User: Which surface of the target does this nanobody cover? The target is a winged helix-turn-helix DNA-binding protein from Tepidimonas.

Target sequence: MRPARSTDPWTSHEAADRTAEFAPTQRNRILGMLRLYGPLTPEEISNLLGFEPYAIRKRLPELQKAGLAMPTGEVKPTRSGRHQRVWRAI

Starting nanobody: QVQLVESGGGLVQAGGSLRLSCAASGITLEYSVTAWYRQDPGKQRALVARIAINGYLHYDDSVKGRFTISRDNAKNTVHLQMNSLKPEDTAVYYCNALDVDEPQEYWGQGTQVTVSS

Co-folded model of the target and the binder:
């Protein structure tokens, strides 16, 4: 089921349950973006999906461990001038 | 089948306003990334504004403060309110929707916006 509840108000119980369920949905959507658009940085994925860039950077190593995504070896500057690794789907 | 139908384009004097609308069928925009793109002759389509599925908004720098993207989930429409229009805003504007779960993009037919000086 879609996470249509991204606008739902947070509660302590729902936050705990949503965190446990949210990570698999985030991984699937991030992987989908990499497959559709090719290599992307966490900032570019954030701009597409609306997740915070730090959250996306947590999911990407999880995808790598699962054999589903990897860094390309390239880096790109972010809007702030910092650099992020470029990721691709495997 | 998915259809996106734009409306609201036309000719307007500089400084004026237009409101573009995009009606969707076959896709629920609430659960989609929705956007407006523009295309100049001989160029690739360029992002103007986007709504992520969680409601996060992104605007191209050239339109910040002048354009507002919004989505009406009950009517399954997305809009672009274009204020303080300039001749350089003249382009064909396209509605775009991205299904993030079965990843696929959909495009409308485009609507012409012409801003006279």
């Amino acid at each position: 089921m879609r996470p249509a509840r991204s606008t739902d108000p947070w509660t302590s119980h729902e936050a705990a349950d949503r965190t446990a369920e949210f990570a698999p949905t985030q991984r699937n959507r991030i992987l989908g973006m990499l497959r559709l658009y090719g290599p992307l940085t966490p900032e570019e994925i954030s701009n597409l999906l609306g997740f915070e860039p730090y959250a996306i950077r947590k999911r990407l190593p999880e995808l790598q461990k699962a054999g589903l995504a990897m860094p390309t070896g390239e880096v790109k500057p972010t809007r702030s001038g910092r650099h992020q690794r470029v990721w691709r789907a495997i | 089948q998915v259809q996106l139908v734009e409306s609201g384009g036309g000719l307007v004097q500089a400084g004026g306003s237009l409101r573009l609308s995009c009606a969707a069928s076959g896709i629920t925009l609430e659960y989609s990334v929705t956007a407006w793109y523009r295309q100049d002759p001989g160029k690739q389509r360029a992002l103007v504004a986007r709504i992520a599925i969680n409601g996060y908004l992104h605007y191209d720098d050239s339109v910040k403060g002048r354009f507002t993207i919004s989505r009406d989930n009950a009517k399954n429409t997305v809009h672009l309110q274009m204020n303080s229009l300039k001749p350089e805003d003249t382009a064909v504007y396209y509605c775009n929707a991205l299904d993030v779960d079965e990843p696929q993009e959909y495009w409308g037919q485009g609507t012409q916006v012409t801003v006279s000086s």

Model: It covers a largely helical patch, where the target's hydrophobic Met33, Leu36, Tyr37, Leu48 and Leu49 lie alongside Arg29, Gly32, Asn47 and the loop residues Gly50 and Arg79. Numbering is sequential along each chain and follows no antibody scheme. Every structure and binding outcome here is computed, not measured.

User: How should a variant with binder isoleucine 53 to leucine and leucine 98 to valine rank against the start?

Model: Above it in predicted binding, so it becomes the parent sequence. In CDR2, Leu53 keeps isoleucine's contact with target Arg29, adds Leu49 and forms a backbone hydrogen bond with Leu48. In CDR3, Val98 keeps target Met33 but gives up Tyr37. The pose shifts, and neither substitution can be credited alone.

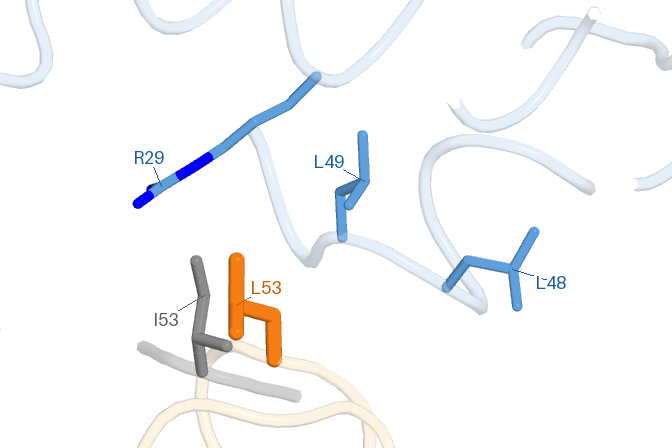
Isoleucine 53 to leucine, with the old side chain gray, the new one orange, and target Arg29, Leu48 and Leu49 blue. Here and below, any dashes link polar atoms that lie close in one sampled model; some don't hold up in repeat predictions, and the text doesn't count them.

User: Does arginine 50 to glycine with proline 103 to glycine gain or lose affinity?

Model: It loses a great deal of predicted affinity. In the parent sequence, CDR2's Arg50 rests against target Leu48 and CDR3's Pro103 against target Gly32. The variant cannot be placed reliably, so its contacts are unknown, though glycines may both remove packing and loosen the loops.

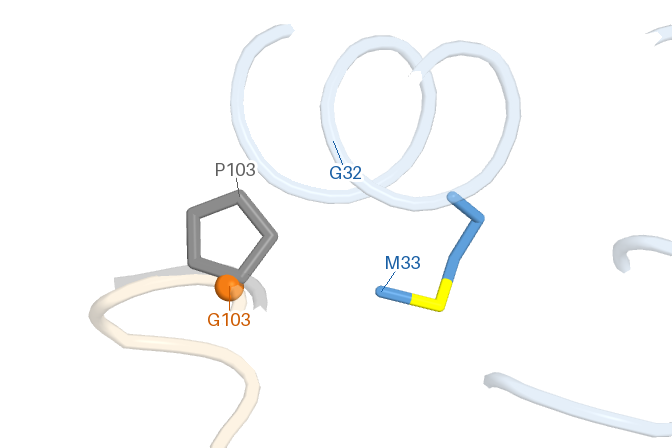
Proline 103 to glycine, overlaid on the parent's pose beside target Gly32 and Met33.

User: True or false: glutamate 105 to glutamine weakens predicted binding.

Model: True, it is predicted to weaken. Glu105 in CDR3 touches target Leu36 and Tyr37 and hydrogen-bonds to the tyrosine. Glutamine keeps only Leu36 as the pose shifts, suggesting that contact with Tyr37 is useful.

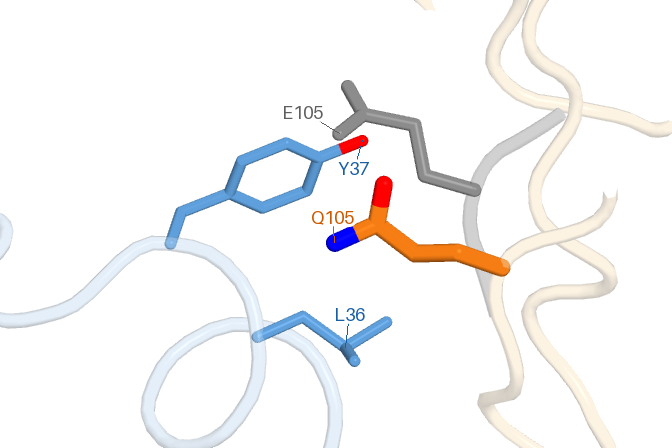
Glutamate 105 to glutamine beside target Leu36 and Tyr37.

User: What does valine 33 to isoleucine do to affinity?

Model: It raises predicted affinity, and this variant becomes the parent sequence. Both side chains at this CDR1 position lie against target Leu48. Isoleucine's extra carbon may fill the hydrophobic space better, although no new partner appears.

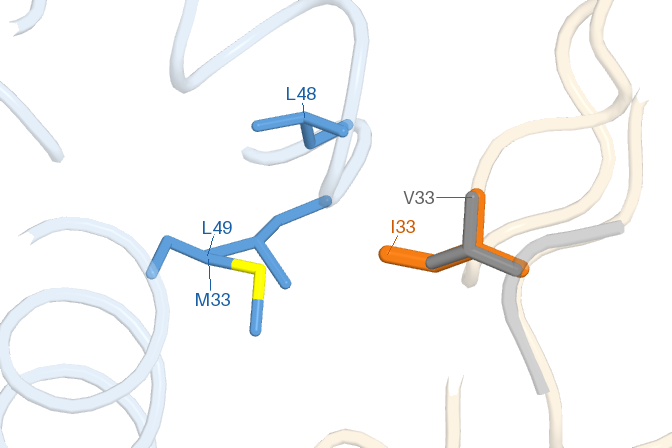
Valine 33 to isoleucine near target Met33, Leu48 and Leu49.

User: Is arginine 50 to serine affinity-enhancing, affinity-reducing or affinity-neutral?

Model: Affinity-reducing, by prediction. The binder's Arg50 leans on target Leu48, whereas serine makes no lasting contact and the pose moves. Serine is probably too short to replace arginine's long hydrocarbon stem.

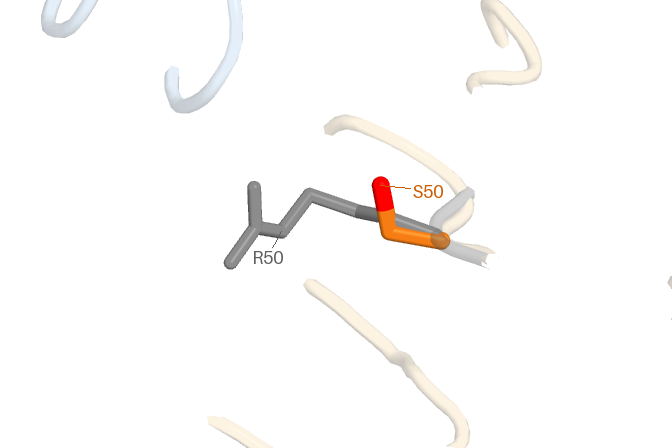
Arginine 50 to serine, with the parent overlaid on the new pose and no target residue near enough to draw.

User: Does proline 103 to phenylalanine with glutamate 105 to phenylalanine retain, exceed or fall short of the parent's binding?

Model: It is predicted to fall far short. Pro103 touches target Gly32 and Leu36 in this parent, while Phe103 touches Asn28 and Gly32. Phe105 still meets target Leu36 and Tyr37, without the hydrogen bond. The pose shifts, and binder Asn54 loses its hydrogen bond to target Gly50. Either substitution, or both, could be responsible.

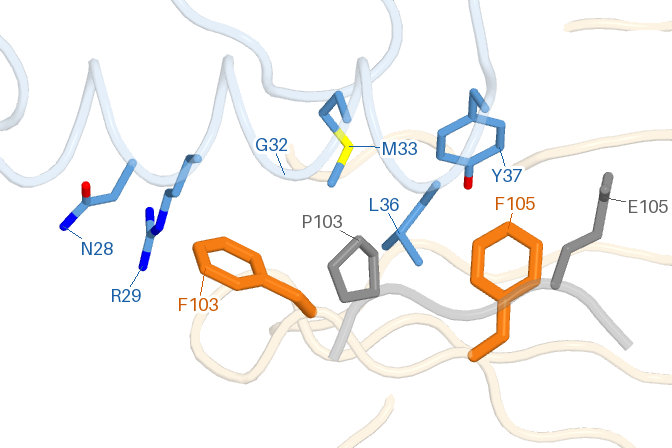
Proline 103 and glutamate 105 to phenylalanine, with target Asn28, Arg29, Gly32, Met33, Leu36 and Tyr37.

User: Where does isoleucine 33 to valine with glutamate 105 to aspartate rank against the parent sequence?

Model: Far below it in predicted binding. Val33 still touches target Leu48 but reverses an earlier gain. The shorter Asp105 only grazes target Leu36 and loses Tyr37, so keeping the negative charge seems insufficient without the reach.

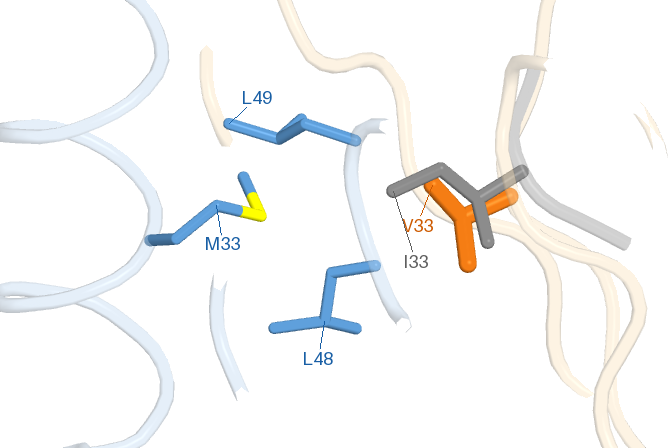
Isoleucine 33 to valine near target Met33, Leu48 and Leu49.

User: Tell me whether histidine 58 to asparagine gains or loses affinity.

Model: Neither; predicted affinity is about the same, and the parent sequence stays. His58 in CDR2 brushes target Asn47 and Arg79, while asparagine hydrogen-bonds to the Asn47 backbone. That bond may merely repay the cost of displacing water.

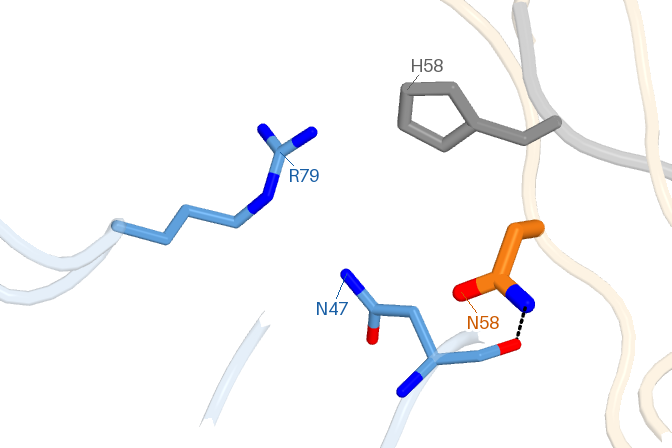
Histidine 58 to asparagine beside target Asn47 and Arg79.

User: True or false: asparagine 54 to lysine with histidine 58 to leucine weakens predicted binding.

Model: False; predicted binding hardly shifts, and neither is kept. In CDR2, Lys54 still touches target Gly50 but loses asparagine's hydrogen bonds to the Leu49 and Gly50 backbone. Leu58 has no stable contact. The shifted pose sheds some other contacts and adds some, including a hydrogen bond from binder Tyr56 to target Asn47, which may compensate.

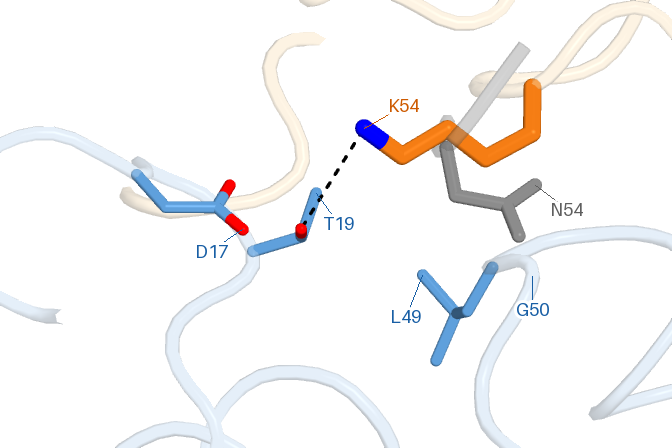
Asparagine 54 to lysine, with target Asp17, Thr19, Leu49 and Gly50.

User: What does asparagine 54 to aspartate do to affinity?

Model: Nothing meaningful in the prediction, so the parent sequence stands. Aspartate stays against target Gly50 and trades the hydrogen bonds to the target backbone for a salt bridge with Arg2. As the pose moves, binder Glu105 loses target Leu36 and its hydrogen bond to Tyr37. Gains and losses seem to cancel.

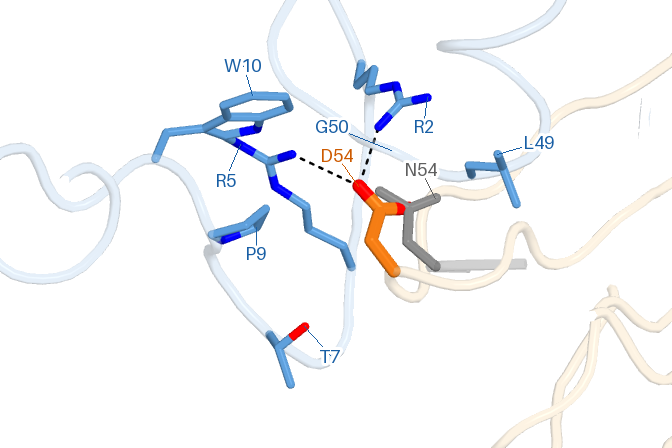
Asparagine 54 to aspartate, with target residues including Arg2, Arg5, Leu49 and Gly50.

User: Categorise glutamate 105 to alanine: enhancing, reducing or neutral for affinity.

Model: It is predicted to be affinity-reducing. In a shifted pose, alanine only skims target Leu36 and loses Tyr37 entirely. As with glutamine and aspartate, failing to engage that tyrosine is a plausible cost.

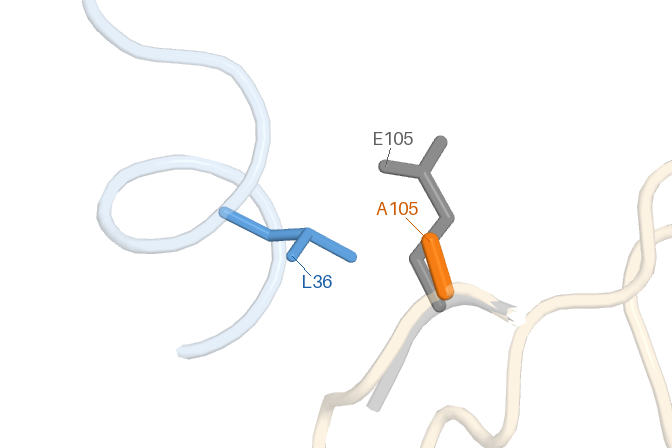
Glutamate 105 to alanine near target Leu36, with the parent overlaid on the new pose.

User: Determine whether arginine 50 to tyrosine retains, exceeds or falls short of the parent's binding.

Model: Its modelled binding falls short. Tyrosine still meets target Leu48, but the pose changes and hydrogen bonds disappear from binder Asn54 to target Gly50 and from binder Glu105 to target Tyr37. Arginine may supply that packing in a flexible shape that better suits the remaining interface.

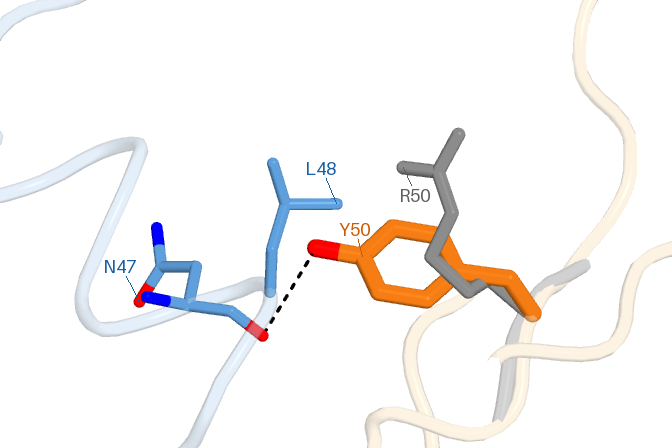
Arginine 50 to tyrosine near target Asn47 and Leu48, with the parent overlaid on the new pose.

User: How does leucine 53 to valine with tyrosine 59 to asparagine rank against the parent sequence?

Model: Far below it in computed binding. Val53 loses leucine's contacts with target Arg29 and Leu49 and the backbone bond to Leu48, and the pose shifts. Position 59 in CDR2 has no consistent target contact either way. That points toward position 53, although Asn59 could affect the nanobody's own structure.

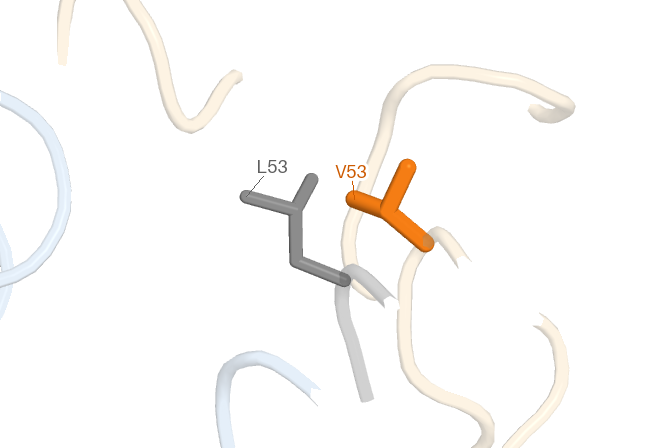
Leucine 53 to valine, with the parent overlaid on the new pose and no target residue near enough to draw.

User: Does alanine 52 to glycine gain or lose affinity?

Model: It gains predicted affinity and becomes the parent sequence. This CDR2 position only grazes target Asn47 and Leu48 either way, and glycine no longer brushes Gly50. In the shifted pose, binder Ile33 reaches target Met33, binder Tyr56 reaches Asn47, and binder Asp101 gains a backbone hydrogen bond to Asn28. Meanwhile, binder Leu53 leaves target Arg29 and Asn54 loses its bond to Gly50. Removing the methyl may let the binder settle better overall.

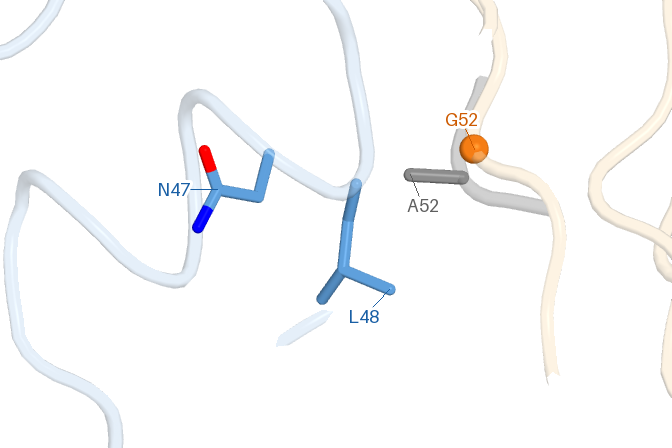
Alanine 52 to glycine near target Asn47 and Leu48, with the parent overlaid on the new pose.

User: True or false: tyrosine 56 to leucine weakens predicted binding.

Model: True, it is expected to weaken. Both residues at this CDR2 position touch target Asn47, so the contacts do not explain the loss.

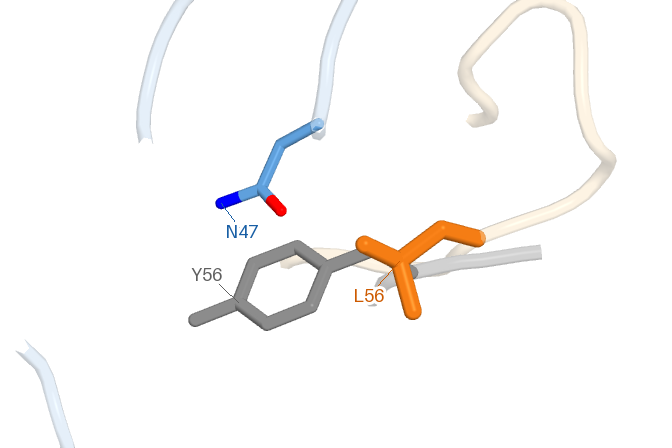
Tyrosine 56 to leucine beside target Asn47.

User: What does glutamate 102 to leucine with glutamate 105 to phenylalanine do to affinity?

Model: It raises predicted affinity, and both are kept. In CDR3, Leu102 gives up a salt bridge to target Arg5 and finds no steady partner. Glu105 touches only target Leu36 in this parent, whereas Phe105 covers Leu36 and Tyr37, a surface that plausibly suits an aromatic ring. Neither substitution is isolated, and the earlier loss with Phe105 may reflect its Phe103 partner or the different parent.

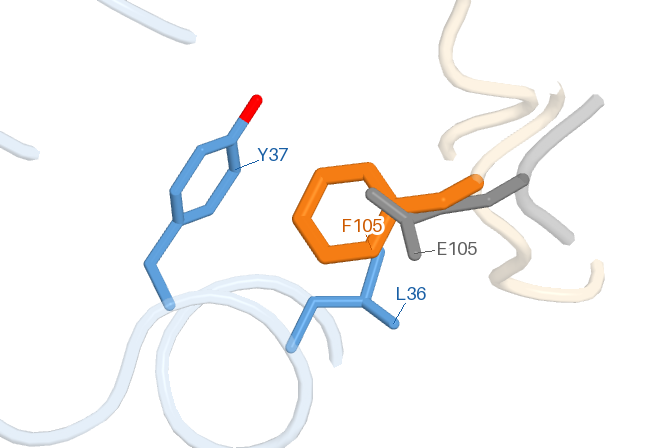
Glutamate 105 to phenylalanine beside target Leu36 and Tyr37.

User: Which design is best overall, and what does this target want from a binder?

Model: That last variant is best, with a confidently modelled interface and far better predicted binding than the start. It carries Ile33, Gly52, Leu53, Val98, Leu102 and Phe105.

Final sequence: QVQLVESGGGLVQAGGSLRLSCAASGITLEYSITAWYRQDPGKQRALVARIGLNGYLHYDDSVKGRFTISRDNAKNTVHLQMNSLKPEDTAVYYCNAVDVDLPQFYWGQGTQVTVSS

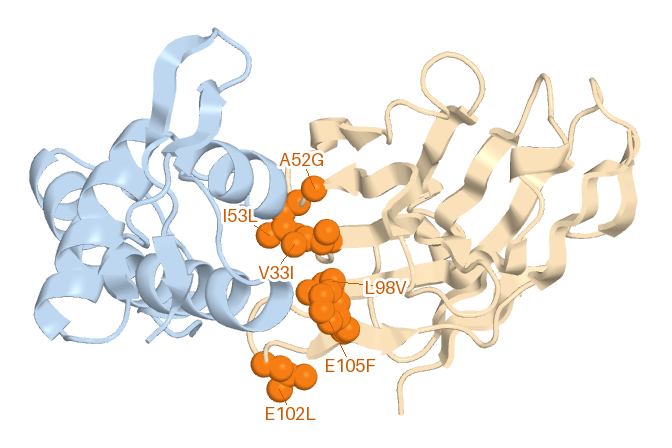
The final complex, with the target pale blue, the binder pale orange and side chains that differ from the start as orange spheres.

The predictions favor hydrophobic coverage of the target's Met33, Leu48 and Leu49, supplied by binder Ile33, Leu53, Val100 and the long side chain of Arg50. Nearby, they prefer glycine at binder position 52 and tyrosine at 56, which in the final model touches target Asn47 and hydrogen-bonds to Arg79. In CDR3, compact Pro103 sits against target Gly32 and Leu36, and aromatic Phe105 against Leu36 and Tyr37. Binder Asp101 forms a salt bridge with target Arg29, although neither it nor Val100 is varied.

Binder positions 54 and 58 tolerate the substitutions tried without predicted gain. The predictions argue against replacing Arg50, putting leucine at 56, or using a side chain at 105 that misses target Tyr37. Replacing Pro103 or shortening Leu53 also looks unfavorable, though that evidence comes only from paired substitutions.